# An antibody against the acidic helix of an EsaC analog

The surface covered by this antibody Fv was mostly a helix, rich in acidic side chains with nonpolar ones among them, plus a neighbouring patch of strand and loop. It belonged to the EsaC protein analog (Listeria type 3) from Bacillota. All structures and binding changes described here were computational predictions rather than experimental observations.

Target: MSKLLPIGSVVQLKNGQVKIMIINRYPLYDNKGEIGYLDYSGCVYPFGMTDNQACFFNNEDIEKVWFEGYIDESEEEMQVTIEDELSQIPYPKYSLADL

Starting antibody: VH: QVQLVQSGAEVKKPGSSVKVSCKASGGSVSRLVLSWVRQAPGQGLEWMGWILGRSLKTNYAQKFQGRVIITADESSNTAYMELNSLKSEDTAVYYCAKRQPRLELEDGLKLVNDGLIWGQGTMVTVSS VL: DIVLTQTPLSLPVSLGDQASISCRSSQSALQANGYTYFHWYLQKPGQSPKLLIYKVSNLESGVPDRFSGSGSGTDFTLKISRVEAEDLGVYFCSQDTPPFPSTFGAGTKLELK

Co-folded model of the target and the binder:
């Protein structure tokens, strides 16, 4: 899974009913004191971030991409840098099953 | 760790073109963001444009739009800057320089730049 | 457009003096500091610029600790506690705010009196 969706993408998760807008990539998640990361966090579309609640998920959890967010030169640089440094992230990758 | 080595000095006549090379070692040019910056004698640094090595997309300063062509070739691991319709005021040292991007993780992913790494420069003299 | 203003443009010193160079960014009122990175470069005579200090205060590998950087917001300072002969040259400040290209100050020439 080398391609990461840009922020602002709107997706629907497997077995989910709501649309989620991606707001972060590789967010840290504190699982009972053990810090790991996932591919994304997002908020419910079209509400936005309410009640400080974010949805965490990975590429494999996505059923459908409704809209792919804006991509410019800064996003392209970020994608290359992610590919170069992903293996050096000092945290475990979580799946939804781990949560 | 990535080093940038540029082609040698050139003497050119007004109206001609120059193509300066910038060879990367210690990393692939296809994974770099390379800028071209020039410095006229006794003057400051003037940004000309940049290239994303992966997509070959370029962005040029308005002053040079239409005269500058920046390219990169993965097979030779070399980037190039071509400046056309040379004038005497184009006499300068021409540098290639790369960003040093890094990732930081917090509540999300953040791109950090640790400054530029510069090539040694290429003197281009435009004279009759 | 972001403008970086360096002062002074010329700084005559004797060896062993303290030296201080200022850089001010035009983005004073709205600068979101988490996204803009300020660097300092030294260009010795006949050489390319070399990274000296990155992200305000971090010394590049091999840079002596007589150099220091500080600042926040729009005002940034480079200091040399005791100038040595190898410190002579032109100092440039720089900032970048991805995806925008780097901008540079006009330079400060550190030279012997």

Numbering is sequential along each chain rather than by an antibody scheme. Binder residues carry VH or VL, and residues without a prefix are the target's.

At the start, VH R31, R54, K57 and R99 formed salt bridges along the helix, which ran from E73 to E85. Leucines of CDR-H3 lay against M78, T81 and I82 and reached L28 and I89, while VL P99 touched S74. Each mutant was built on the running best and compared with it.

## The heavy-chain loops along the helix

With VH R99S and VH R102W, recognition of the target was predicted to deteriorate sharply. VH R99 had formed a salt bridge with E77, whereas VH R102 only grazed T81 and E85. The mutant could not be placed reliably. Serine cannot supply the missing charge, although the bulky tryptophan may also have contributed.

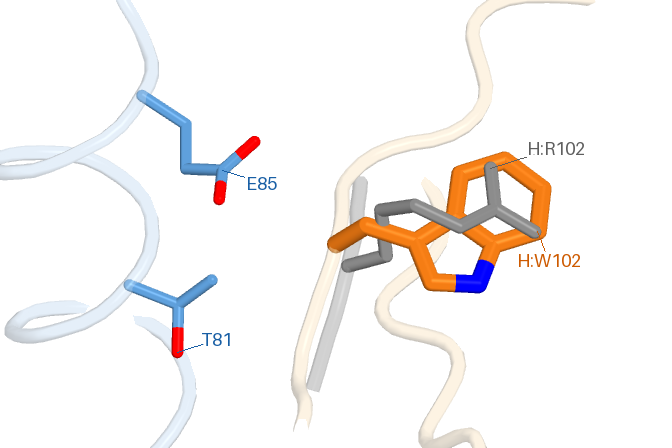
VH R102W near target T81 and E85, with the old side chain gray, the new one orange and target residues blue. In every panel, a dashed line is a polar contact in that particular model; the text counts only contacts that most of the models share.

Against the running best, VH R31Y with VH L52G lost heavily on predicted binding. VH R31 had paired with E83 and D84, rested on V80 and hydrogen-bonded to its backbone, while VH L52 lay against E73 and E76. No dependable pose emerged. Tyrosine lacks the charge and glycine the side chain, so either swap could have been responsible.

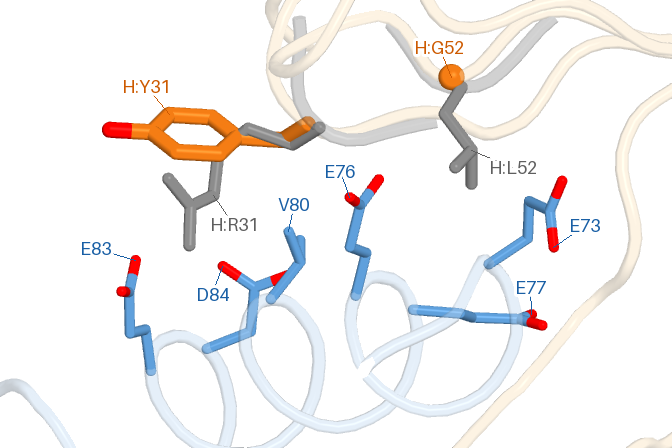
VH R31Y and VH L52G laid onto the earlier pose, with target E73, E76, E77, V80, E83 and D84.

Owing to VH G53P and VL N33D, the modelled complex strengthened. Neither position had touched the target steadily, but the proline now met V80 and may have stiffened CDR-H2. VL D33 stayed out of contact. Elsewhere VL P99 gained E73, while VH K57 let go of E76 and VH L105 of I89. The credit could not be divided, and both swaps entered the running best.

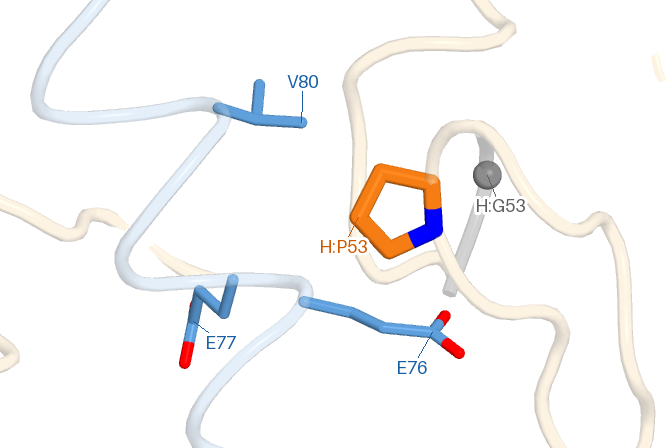
VH G53P with target E76, E77 and V80.

When VH L103N was made alone, predicted recognition fell steeply. The leucine had nestled among M78, T81, I82 and E85, with its backbone hydrogen-bonded to E85. Asparagine left no credible pose. It is similar in size but polar, which suggested that this patch needed a nonpolar partner.

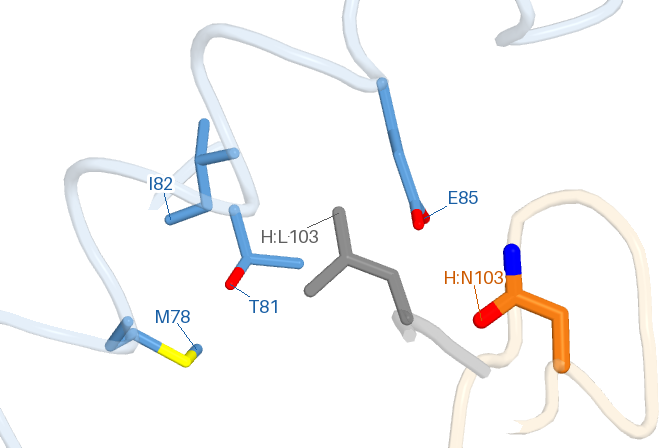
VH L103N laid onto the earlier pose, with target M78, T81, I82 and E85.

## CDR-H2 and its surroundings

Compared with the running best, VH L56G was expected to lose on binding. Neither leucine nor glycine held a steady target contact, yet VH P53 left V80, VH R31 lost its hydrogen bond to that residue's backbone, and VL P99 left E73. The effect was presumably indirect, perhaps a change in loop shape in this background.

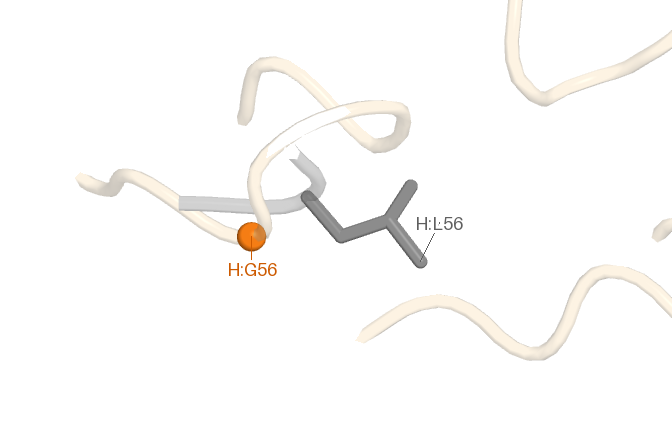
VH L56G, with no target residue close enough to be drawn.

With VH L56G and VH D107E together, the computed complex weakened. The longer acid only brushed N24, P27 and L28, where aspartate had made no lasting contact. VH K57 gained E73, VH P101 gained T81 and VH L105 regained I89, but the losses seen with the glycine alone recurred. Neither swap was kept.

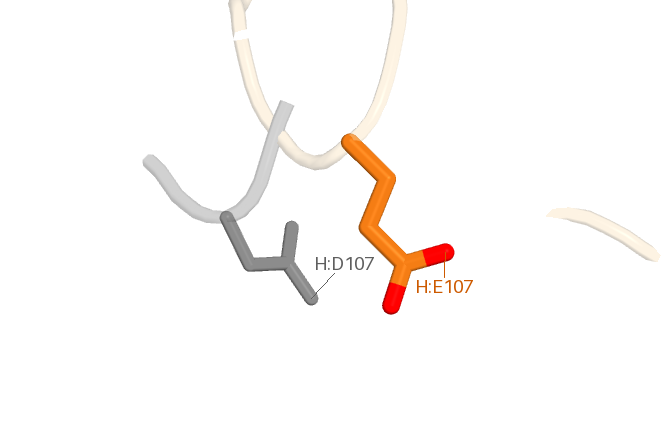
VH D107E, with the old binder laid onto the new pose and no target residue close enough to be drawn.

Once VH R31W and VL P99W were introduced, recognition was expected to suffer greatly. No reliable pose remained. Tryptophan could not reproduce the salt bridges from VH R31 to E83 and D84, and a large ring replacing VL P99 may have crowded E73. Their separate effects were unknown.

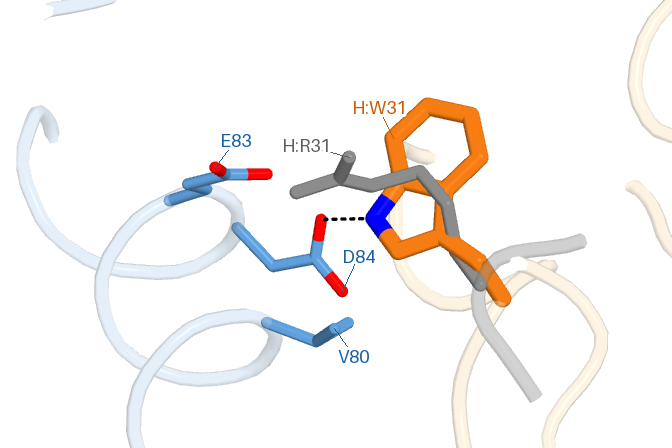
VH R31W with target V80, E83 and D84.

Set against the running best, VH L52I was predicted to bind less well. Isoleucine still lay on E73 and E76, but VH R31 lost its salt bridge to E83 and its hydrogen bond to V80, and VH P53 slipped off V80. New packing of VH R31 on D84 and VH L109 on R25 did not compensate. Branching closer to the backbone may have shifted the neighbouring loops.

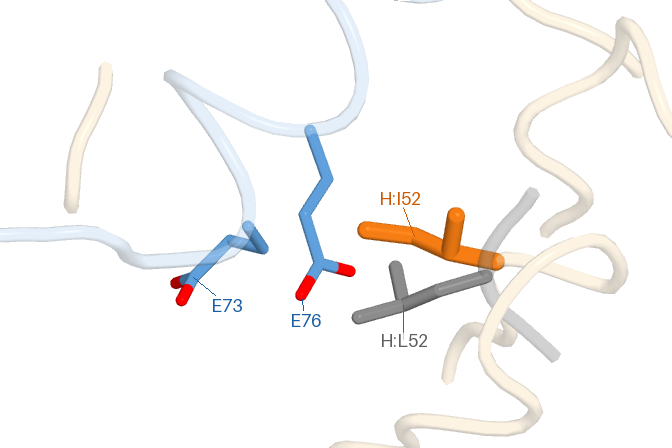
VH L52I with target E73 and E76.

## The length of the helix and the patch beyond it

Owing to VH L52W and VH L103H, the predicted complex weakened greatly. The leucines had covered E73 and E76 at one end of the helix and M78, T81, I82 and E85 further along. With rings in their place, the binder found no convincing position. Histidine's polarity may have hurt as asparagine's seemed to, but the tryptophan could also have been too large.

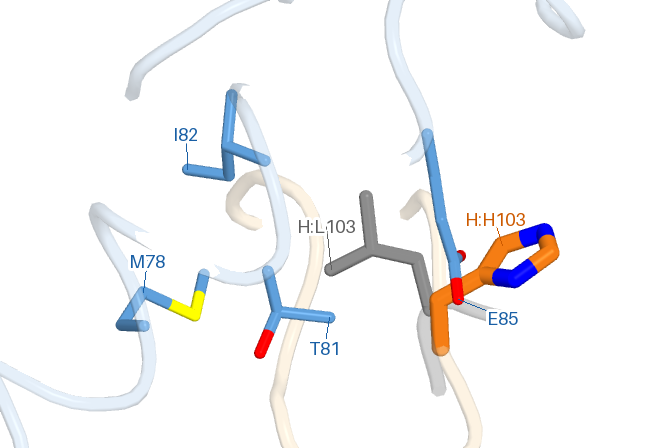
VH L103H laid onto the earlier pose, with target M78, T81, I82 and E85.

With VH S55M and VL P99L, modelled recognition continued essentially unaltered. Methionine traded the serine's hydrogen bond to E76 for packing on D72, E73 and E76, while the leucine only skimmed E73 and S74. New salt bridges joined VH R54 to E76 and VH K57 to E73, but VH R54 also approached the like-charged K3, and VH P53 left V80. Gains and losses apparently cancelled, and the running best stood.

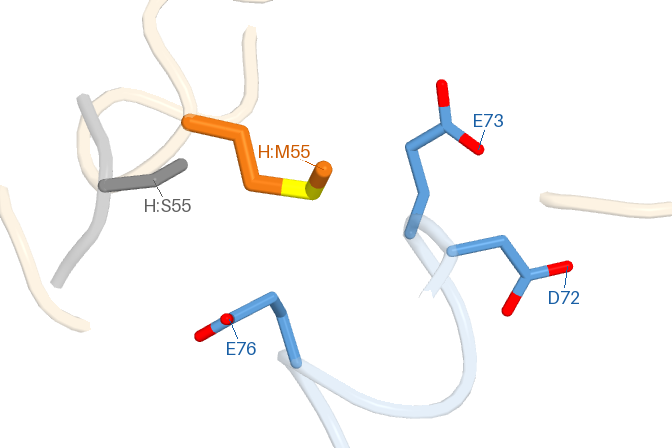
VH S55M with target D72, E73 and E76.

Against the running best, VH R31K with VH L103E was predicted to lose by a wide margin. No trustworthy pose was found. Lysine kept the charge facing E83 and D84, though not arginine's broad hydrogen-bonding group. Glutamate brought negative charge to a nonpolar patch beside E85, a plausible cause, but the pairing left lysine's own effect unresolved.

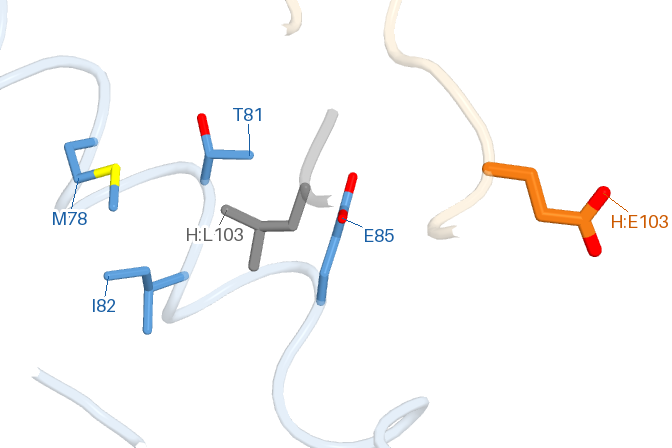
VH L103E laid onto the earlier pose, with target M78, T81, I82 and E85.

After VH R102N and VH L105R, the complex was predicted to hold about as before. VH L105 had lacked a steady contact in this background, whereas arginine lay on L28 and hydrogen-bonded to the Y26 backbone. VH N102 remained marginal, near E85. VH P101 gained T81, but VH W50 left E73, VH L109 left M78, and VH L103 lost its backbone bond to E85. The pair was not carried forward.

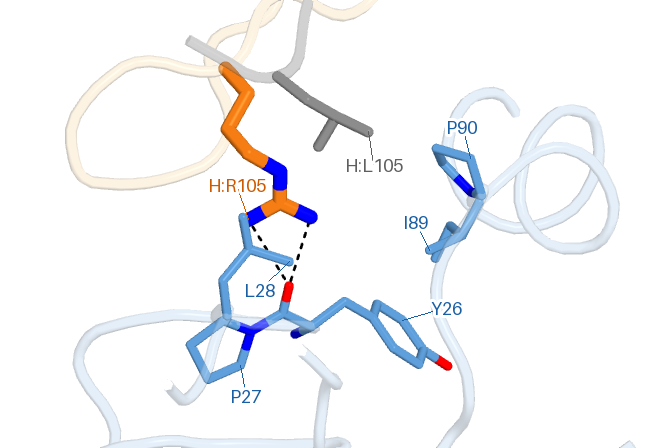
VH L105R with target Y26, P27, L28, I89 and P90.

## Around E77

When VH S55A and VH L111D were combined, computed recognition deteriorated severely. Alanine removed the hydroxyl bonded to E76, and aspartate replaced a leucine lying on E77, M78 and T81. The mutant had no settled pose. Since the serine's bond had been expendable in the methionine mutant, an acid forced against E77 was the likelier culprit.

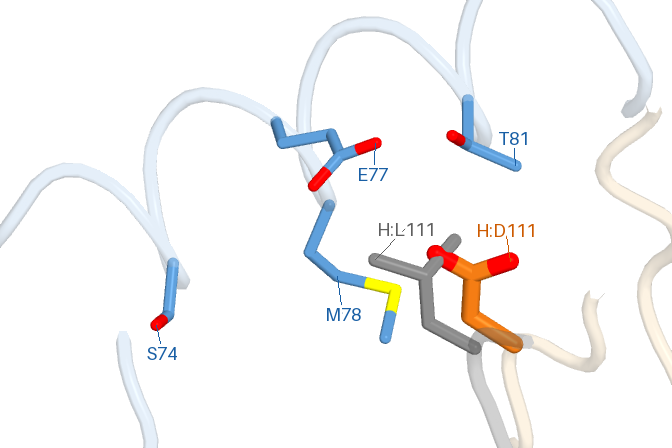
VH L111D with target S74, E77, M78 and T81.

Relative to the running best, VH R99N with VL P99N lost badly on modelled binding. The arginine had both leaned on E77 and paired with its charge, while the proline touched E73. No reliable placement survived. A short, neutral asparagine could not replace that salt bridge, though the VL swap may have added to the loss.

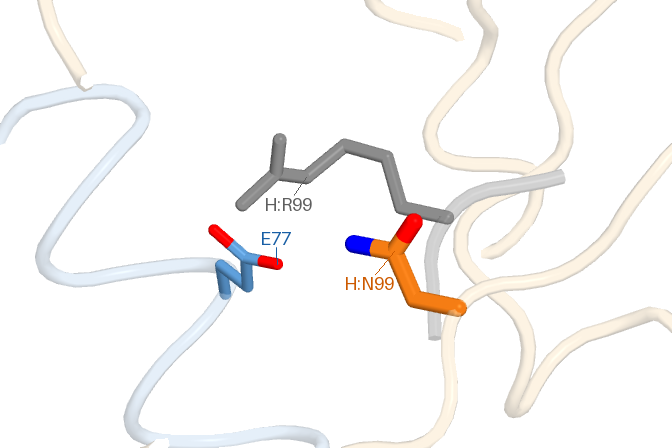
VH R99N with target E77.

Owing to VH R99I and VL P98N, the modelled complex weakened drastically. VL P98 had only grazed S74 and E77, and again the pose was undetermined. Serine, asparagine and isoleucine at VH 99 had now fared alike, which pointed to the salt bridge with E77, although each had come with another swap.

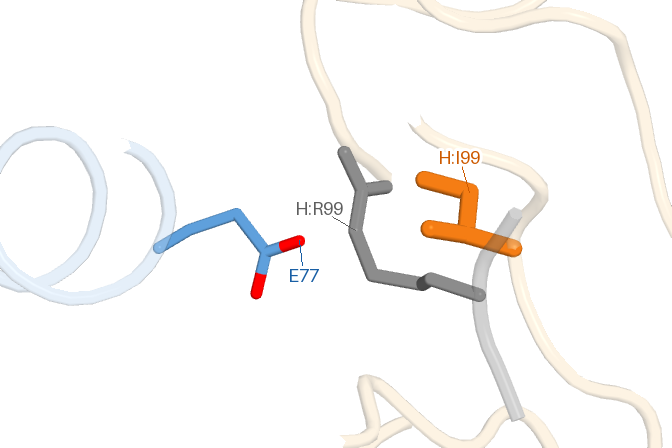
VH R99I with target E77.

## CDR-L3 and the edges of the site

With VH L56G and VL P101E, recognition was predicted to improve. Neither position contacted the target steadily, before or after. VH K57 recovered its salt bridge to E76 and VL F100 settled on E77, although VH P53 left V80. Because the glycine alone had been unfavorable, VL P101E appeared to make the difference, perhaps by letting CDR-L3 rearrange once the proline was gone. Both swaps joined the running best.

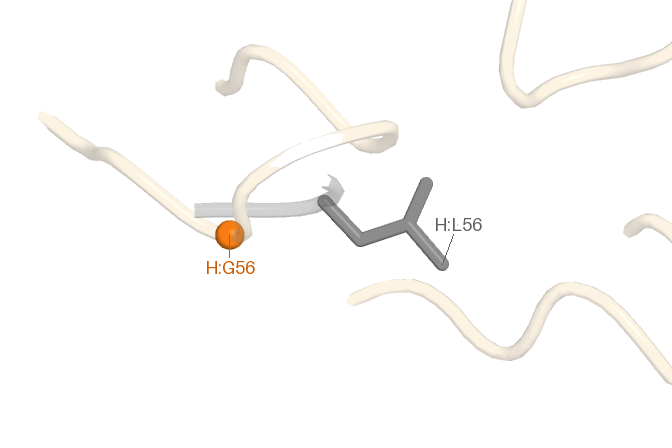
VH L56G, with no target residue near enough to be shown.

Against this new running best, VH L105M was expected to win on binding. The leucine had by now been resting on L28, I89 and Y91, and methionine lay on Y26 and I89 instead. Its flexible, unbranched side chain may have fitted this nonpolar patch more comfortably, since the contact had shifted rather than spread. The swap was kept.

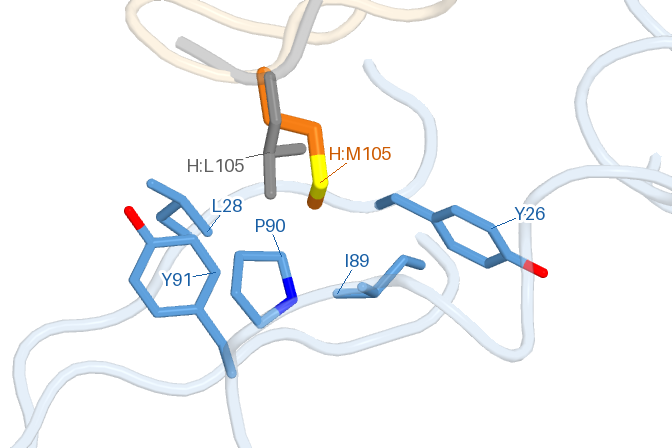
VH L105M with target Y26, L28, I89, P90 and Y91.

Following VH K57M and VL F100M, the computed complex stayed about as strong. VH M57 still touched E73 but could not form the salt bridge to E76, and VL M100 covered E73 and E77 as phenylalanine had. VH S55 lost its bond to E76, VH P101 left E77, and VH R31 shifted its packing from V80 to D84. These contacts did not readily explain the tie, and neither swap was kept.

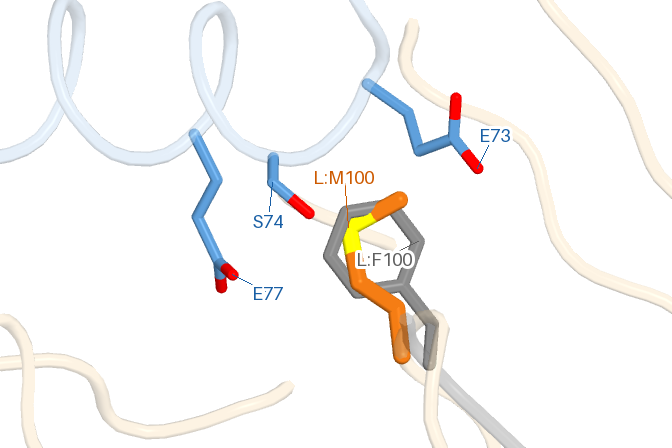
VL F100M with target E73, S74 and E77.

## The whole interface

The best design carried VH G53P, L56G and L105M with VL N33D and P101E. It was predicted to bind far better than the start, with moderate confidence in the modelled interface.

Best design: VH: QVQLVQSGAEVKKPGSSVKVSCKASGGSVSRLVLSWVRQAPGQGLEWMGWILPRSGKTNYAQKFQGRVIITADESSNTAYMELNSLKSEDTAVYYCAKRQPRLEMEDGLKLVNDGLIWGQGTMVTVSS VL: DIVLTQTPLSLPVSLGDQASISCRSSQSALQADGYTYFHWYLQKPGQSPKLLIYKVSNLESGVPDRFSGSGSGTDFTLKISRVEAEDLGVYFCSQDTPPFESTFGAGTKLELK

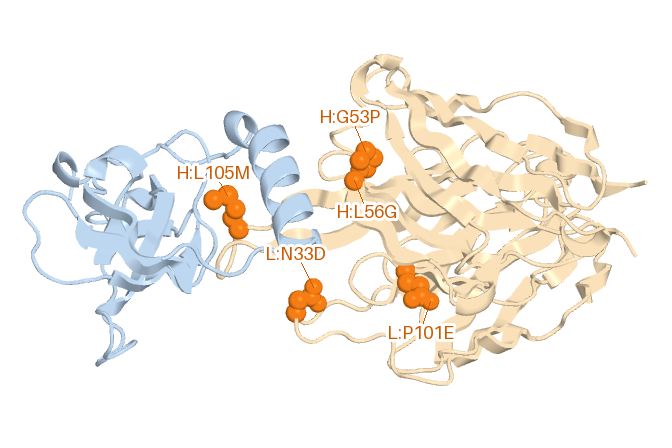
The whole final complex, with the target pale blue, the binder pale orange and side chains that differ from the start as orange spheres.

The predictions favored arginine at VH 31, facing V80, E83 and D84, and at VH 99, facing E77, although both were only ever replaced in paired swaps. They favored leucine at VH 103, against T81, I82 and E85, and probably at VH 111, against E77, M78 and T81. Leucine was preferred to isoleucine at VH 52, beside E73 and E76, and methionine to leucine at VH 105, beside Y26 and I89.

The contacts at VH 55 and 57 and VL 99 and 100 appeared more forgiving, and CDR-L3 residues outside the interface could still matter. The changes to avoid, according to the predictions, were removing the key arginines, putting polar or acidic side chains against the helix's nonpolar patch, and probably forcing bulky rings into the contacts along the helix.